# Replacing residues in a helical minibinder against a TfoX/Sxy family protein

The binder covered a patch of aromatic and methionine side chains on the target's strands and loops, flanked by lysine- and arginine-rich stretches near both chain ends. The target was a bacterial TfoX/Sxy family protein, and the binder had 78 residues in three helices.

Target sequence: MPTKTKTRAMPSFPKPSAELIALFEKTVAPLPGTTPRKMFGCPCSFVNGNMFAGVFADSLFLRLPVDERLAFAKFGARPFEPLPGRVMREYVVVPPGTLKAKARLNAWIEKSFAYAAALPPKVKKPARKKSE

Starting binder: NEEEELEEELDKLLDKIFKLAFDIEMRRFEEEIEDEEDAKVEFEKFMKKVYKKVEKAKNPKEAVKIAREVLKVLEEAQ

Folding the sequences together gives this model.
Amino acid sequence: MPTKTKTRAMPSFPKPSAELIALFEKTVAPLPGTTPRKMFGCPCSFVNGNMFAGVFADSLFLRLPVDERLAFAKFGARPFEPLPGRVMREYVVVPPGTLKAKARLNAWIEKSFAYAAALPPKVKKPARKKSE
Amino acid sequence: NEEEELEEELDKLLDKIFKLAFDIEMRRFEEEIEDEEDAKVEFEKFMKKVYKKVEKAKNPKEAVKIAREVLKVLEEAQ
Repeated sequence: MPTKTKTRAMPSFPKPSAELIALFEKTVAPLPGTTPRKMFGCPCSFVNGNMFAGVFADSLFLRLPVDERLAFAKFGARPFEPLPGRVMREYVVVPPGTLKAKARLNAWIEKSFAYAAALPPKVKKPARKKSE
Repeated sequence: NEEEELEEELDKLLDKIFKLAFDIEMRRFEEEIEDEEDAKVEFEKFMKKVYKKVEKAKNPKEAVKIAREVLKVLEEAQ
């Protein structure tokens, strides 16, 4: 008789800590002119239709131009890669040392916001059909 | 060990399906401004269906066939 397949659990994403969500809500969410959204249940912020910052799993991520990403890398910022092999262009993860340093964190968030606010606004599109 | 090879192939296929389904939902998220709750629900609903179909398969060969068919559909949806 053929053997049944092994039972498998569906992979899941680690949930962000309440502390990380609270940090996002104190630092990113209050920025004027931003629109909050959820990305797989995690908070993120848009300006003029362009995402610039958010939380995903255990990471706070920021969108930055290439020169600022290179500068931030010297402090330990790494490319944002929500799944192995899927690097999100222009995004980096804020390193732990910066998360603890509120003034530095706010400076990087401001750079991210300013960058995205200067990008061409995205035109809203009609929703595509929701089919599986 | 043919059965073990099929289980390993199934794992690879399920990983590809998960990643591609994620990419499709991320693209929808970046292009659509509404229904943020629906995006998470749709991804999880889809993946649960896939895992359920694979679990219900009669044997590893049929499970692999199911996974290959799902992957083909996702690749055409890109």

All structures and changes in binding came from computation, not measurement. Each variant was built from the running best, initially the starting binder, and compared with it.

## 1. K19L and E30D

With K19L and E30D in helix 1, the binder was about as likely to bind, by the model. L19 lay against target R86, whereas lysine had met target L83. E30 had only grazed the target, and D30 made a backbone hydrogen bond to its K122. Neither replacement was kept.

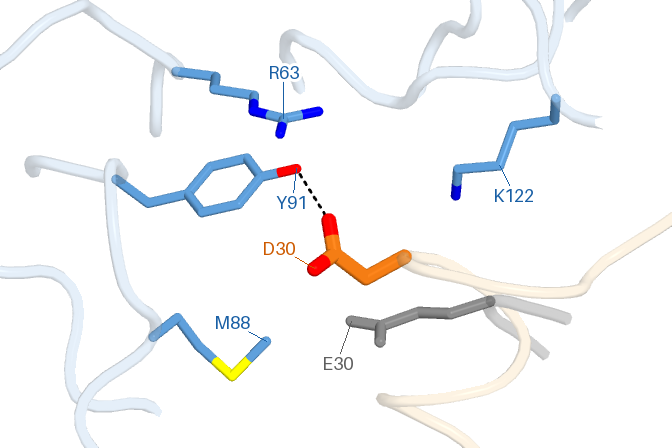
E30D near target M88, Y91 and K122, with the old side chain gray, the new one orange and target residues blue. Here and below, any dashes link polar atoms that lie close in one sampled model; the discussion ignores those that don't recur across predictions.

## 2. L14M

L14M in helix 1 left the predicted likelihood of binding essentially unchanged and was dropped. Leucine had brushed target R8, and methionine found no stable partner, suggesting a peripheral position.

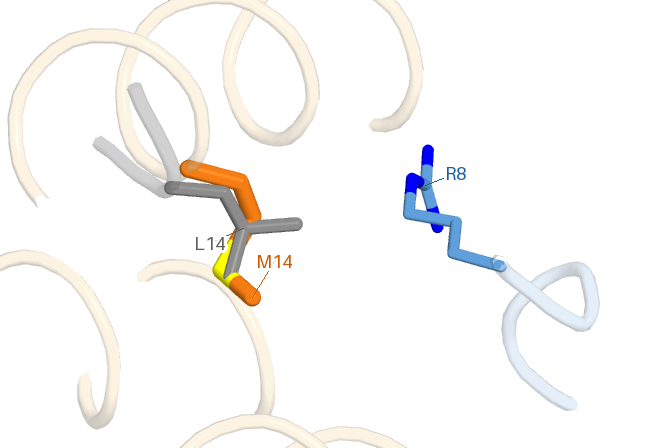
L14M beside target R8.

## 3. E31Q

The model rated E31Q, late in helix 1, about equally likely to bind. The neutral amide gave up glutamate's salt bridge to target R128, apparently a dispensable pairing. E31 stayed.

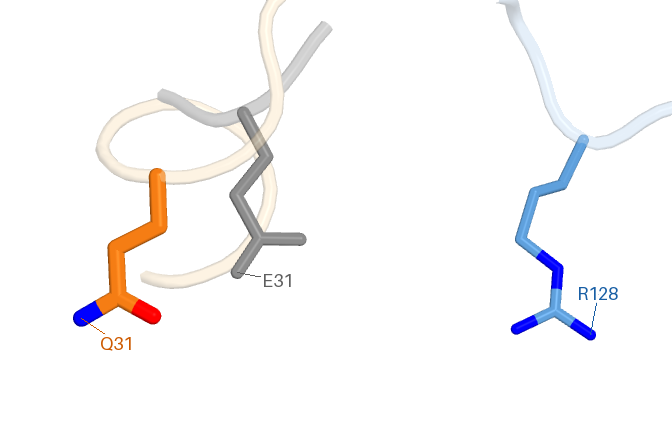
E31Q beside target R128.

## 4. E30V

E30V made the binder more likely to bind, by the model, and became the running best. Where glutamate had skimmed the surface, this helix 1 valine nestled against target M51, M88 and Y91, its backbone hydrogen-bonding to target K122. A small nonpolar group probably suited these hydrophobic neighbours better than either acid had.

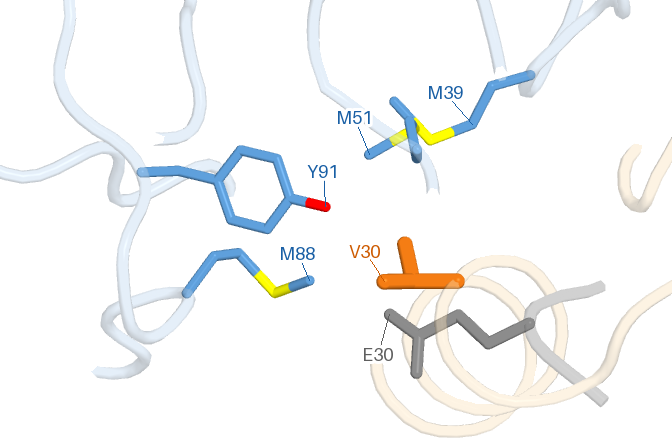
E30V among target M39, M51, M88 and Y91.

## 5. N59S

N59S, in the loop before helix 3, made no appreciable difference to predicted binding and was set aside. Both small polar side chains only grazed the target's N-terminal stretch around T5.

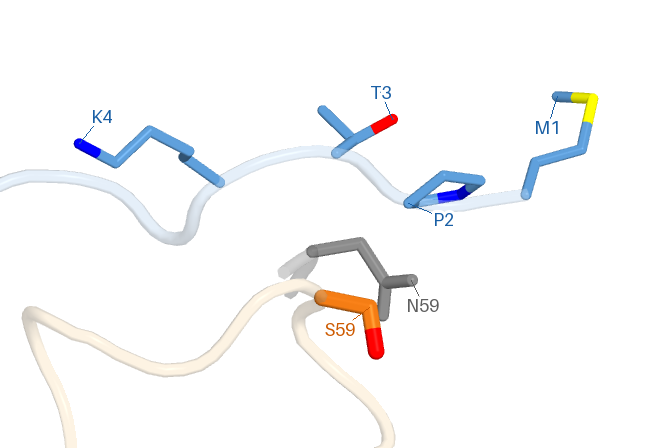
N59S near target P2, T3 and K4.

## 6. L10D, F22I and K40I

Combining L10D and F22I in helix 1 with K40I in helix 2 gave a variant less likely to bind, by the model, and it was discarded. D10 replaced leucine's packing on target R8 with a salt bridge, while binder E7 lost its bonds to target K6 and R8. I22 kept target F13, F40 and L83 but missed F56 and P82. I40, like lysine, rested on target F40. Losing the broad ring at position 22 may have hurt, but that replacement was not isolated.

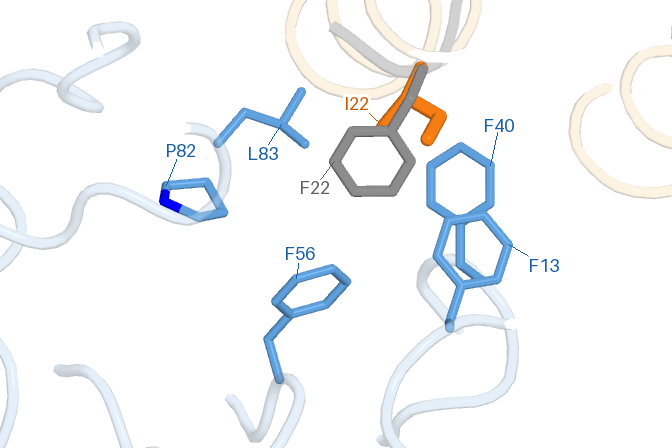
F22I among target F13, F40, F56, P82 and L83.

## 7. E42D and Q78E

The variant carrying E42D in helix 2 and Q78E at the C-terminus was more likely to bind, by the model, and became the running best. Neither position held a steady target contact before or after, so direct contacts did not explain the gain. Extra negative charge might have complemented the basic target.

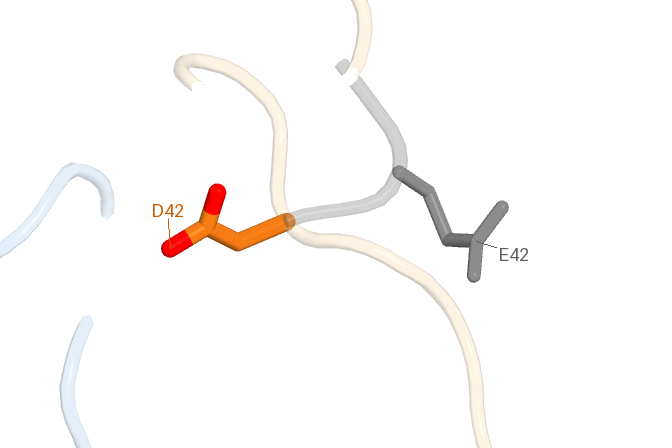
E42D, with no target residue close enough to draw.

## 8. K19A and I33G

K19A in helix 1 and I33G in the following loop together raised the predicted likelihood of binding, and both were carried forward. A19 touched target L83, whereas lysine had by now rested on target R86. I33 had lain along target K122, V123 and K124; glycine instead hydrogen-bonded backbone to backbone with target K125, which also gained a salt bridge from binder E34. Added loop flexibility or one less positive charge could have helped.

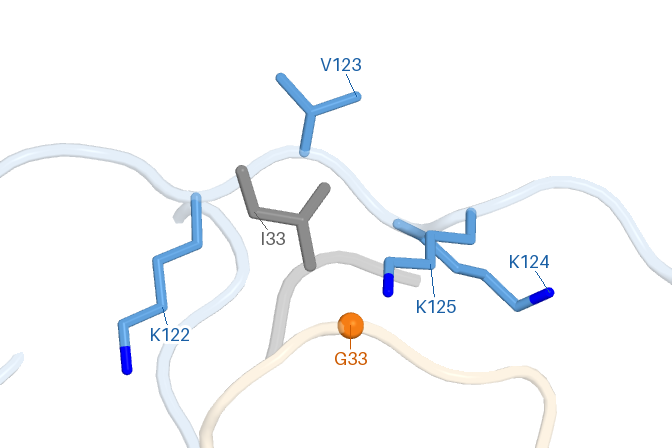
I33G along target K122, V123, K124 and K125.

## 9. A39V, E44Y and E55N

By the model, A39V, E44Y and E55N in helix 2 made the binder more likely to bind, giving a new running best. V39, like alanine, barely reached target F40. Y44 laid its ring against target M10 and F40, where glutamate had lacked a steady partner. N55 turned a glancing contact with target T7 into packing and hydrogen-bonded to the backbone of target R8. Either new set of contacts could have contributed.

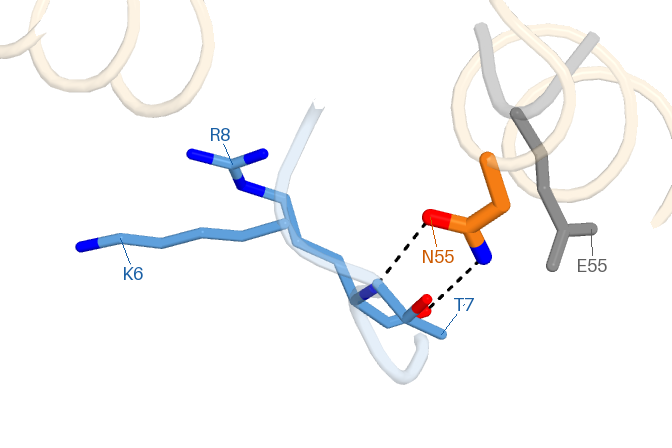
E55N beside target K6, T7 and R8.

## 10. L14F and D38P

L14F in helix 1 with D38P in helix 2 was far less likely to bind, by the model, and was discarded. F14 leaned more fully on target R8 than leucine had. D38 had held target R128 through a salt bridge and hydrogen bonds, all absent with proline. Lacking both a charge and a backbone NH, proline was the likelier cause.

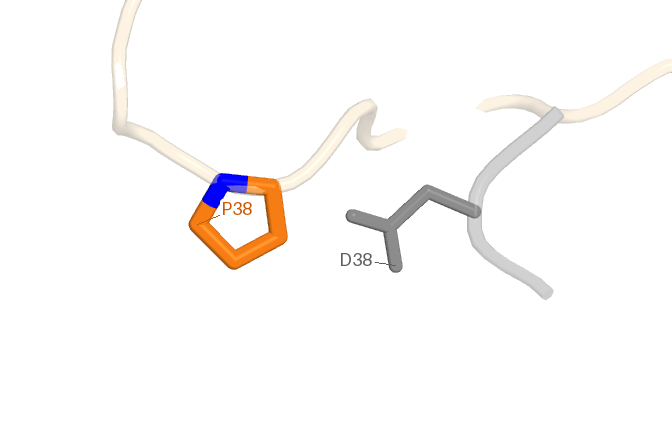
D38P, with the old binder laid onto the new pose and no target residue close enough to draw.

## 11. F22Y and Y51F

With F22Y in helix 1 and Y51F in helix 2, predicted binding stayed about level, and neither was kept. Y22 retained phenylalanine's partners except target F56, while F51 covered target R8 through P11 as tyrosine had. The rings seemingly mattered more than the hydroxyls.

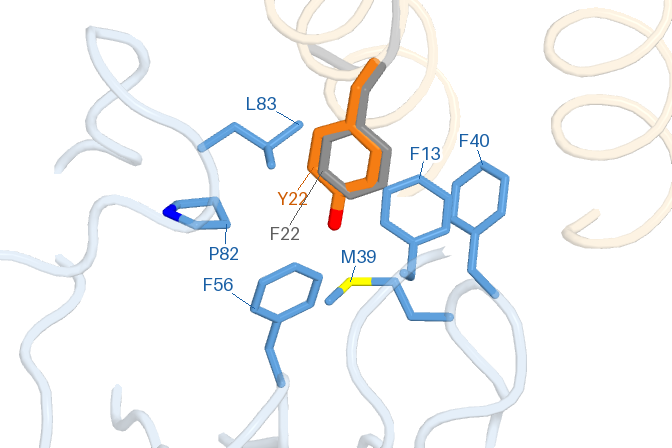
F22Y among target F13, F40, F56, P82 and L83.

## 12. D23E, F29Y and E36A

D23E and F29Y in helix 1, plus E36A in helix 2, left the binder far less likely to bind, by the model, and were dropped. E23 preserved the salt bridge to target R86, and Y29 still met target R37, M39, C44 and F46. A36 largely lost glutamate's packing on target K38. Such modest changes did not clearly explain the decline, though burying a hydroxyl at position 29 may have been costly.

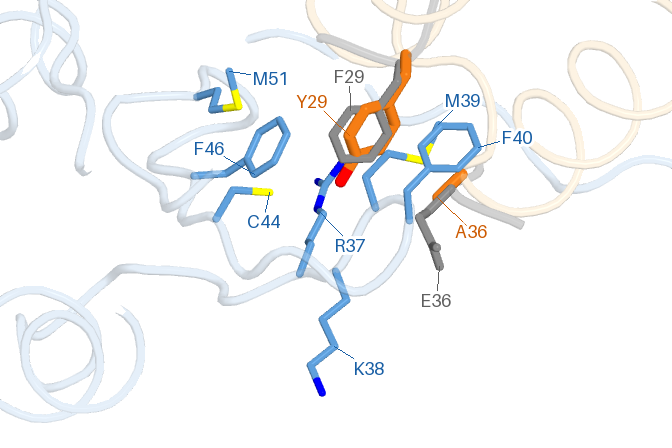
F29Y and E36A near target R37, K38, M39, C44 and F46.

## 13. L20F, V30F and N55F

The model judged L20F and V30F in helix 1, with N55F in helix 2, far less likely to bind, so the running best stood. F20 pressed on target R86, which leucine had grazed. F30 reached target M39 and M88 in addition to valine's partner M51. F55 kept target T7 but lost asparagine's hydrogen bond to the target R8 backbone. That loss, or crowding by the larger rings, may have outweighed the extra packing.

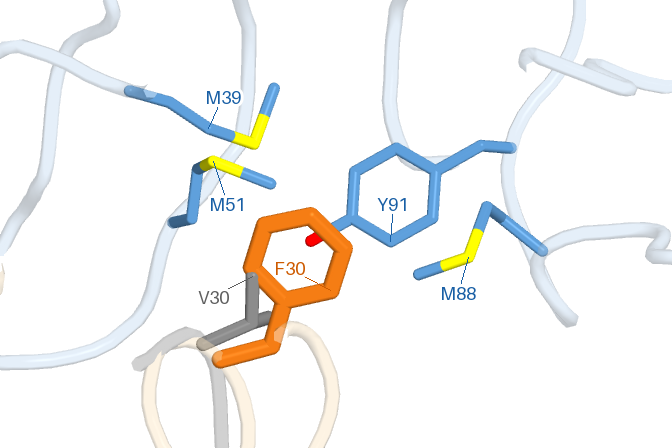
V30F among target M39, M51, M88 and Y91.

## 14. E32T and F43T

Binding was predicted to be much less likely with E32T in helix 1 and F43T in helix 2, and both were discarded. Position 32 barely met the target either way. F43 had spanned target F13 and F40, but threonine reached only F40, probably leaving this aromatic cluster poorly filled.

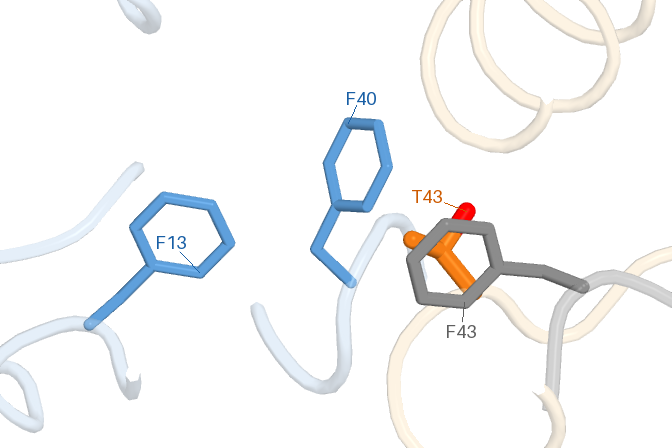
F43T beside target F13 and F40.

## 15. D38E and K40E

The helix 2 pair D38E and K40E was less likely to bind, by the model, and was not adopted. E38 kept its charge but lost aspartate's hold on target R128, only brushing A127. E40 met target K129, whereas lysine had covered target F40. Aspartate's shorter reach may have mattered, although neither variant at position 38 changed it alone.

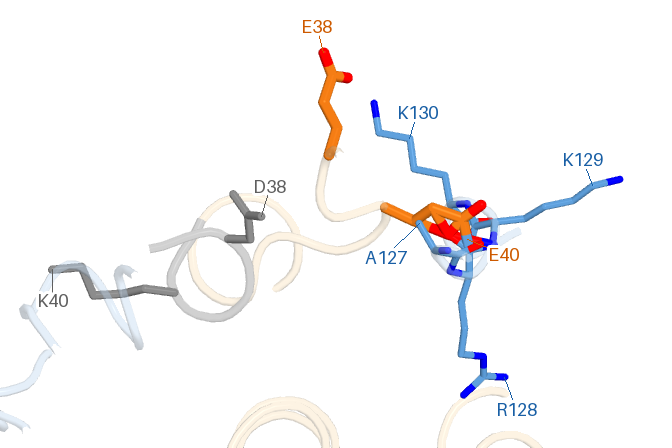
D38E and K40E near target A127, R128 and K129, with the old binder laid onto the new pose.

## 16. F18M and E78P

F18M in helix 1 and C-terminal E78P lowered the modelled likelihood of binding and were dropped. M18 kept target P11 and F13 but lost the ring's contacts with target M10 and L83. Proline removed a salt bridge that E78 had by then formed with target R86. Either loss could have been responsible.

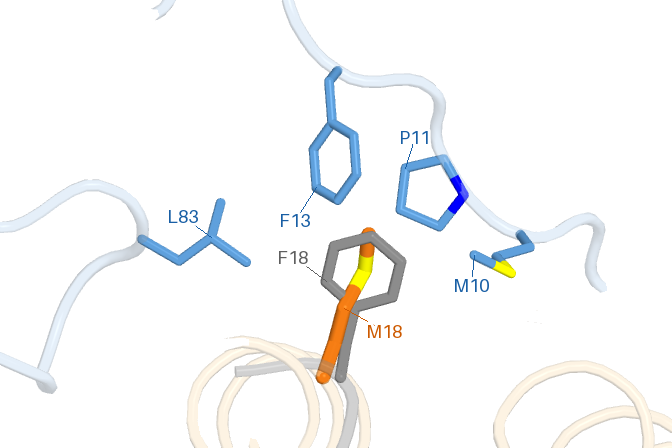
F18M among target M10, P11, F13 and L83.

## 17. L10R and L14S

With L10R and L14S in helix 1, the variant was about as likely to bind, by the model, and was not kept. R10 traded leucine's contact with target R8 for packing on target T7 and a hydrogen bond to the target K6 backbone. S14 remained marginal. Binder E7 lost its salt bridge to target R8 while binder D15 gained one, suggesting that this stretch accepted alternative pairings.

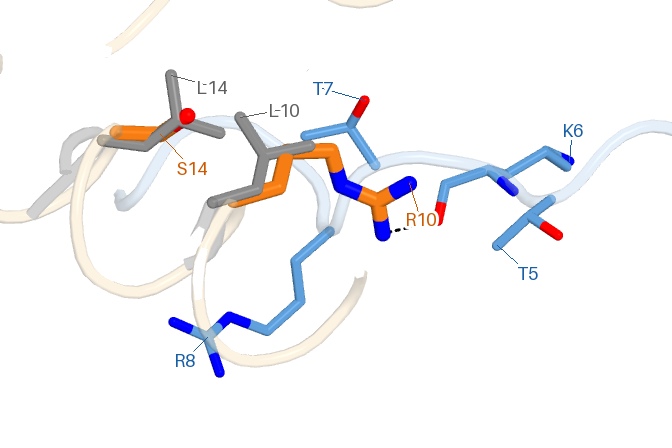
L10R and L14S near target T5, K6, T7 and R8.

## The overall best and what the target favored

Variant 9 was the overall best, carrying K19A, E30V, I33G, A39V, E42D, E44Y, E55N and Q78E. By the model, it was far more likely to bind than the starting binder, and its interface was confidently predicted.

Final binder: NEEEELEEELDKLLDKIFALAFDIEMRRFVEEGEDEEDVKVDFYKFMKKVYKKVNKAKNPKEAVKIAREVLKVLEEAE

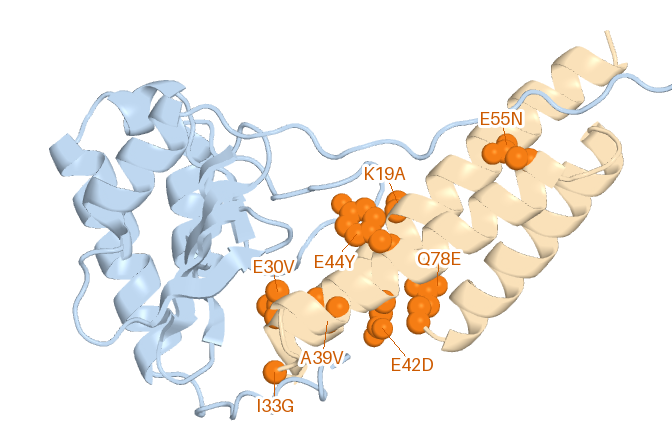
The final complex, with the target pale blue, the binder pale orange and side chains that differ from the start as orange spheres.

The predictions favored a hydrophobic centre: aromatic rings at binder positions 18, 22, 43, 44 and 51 over target M10, P11, F13, F40 and L83, with binder M26 and F29 around target M39. A small nonpolar residue at position 30, facing target M51, was the only gain isolated by a single replacement.

Around that centre, they favored acids: binder E7 and D11 for target R8, D23 and E78 for R86, E34 for K125, and D38 and D42 for R128. The best design also had alanine at 19, glycine at 33 and asparagine at 55, the last two bonding to target backbone.

The predictions argued against shrinking the central rings, replacing D38, or adding bulky rings at 20, 30 and 55, and possibly against a hydroxyl at 29. These cautions all came from combined replacements, so each remains an inference.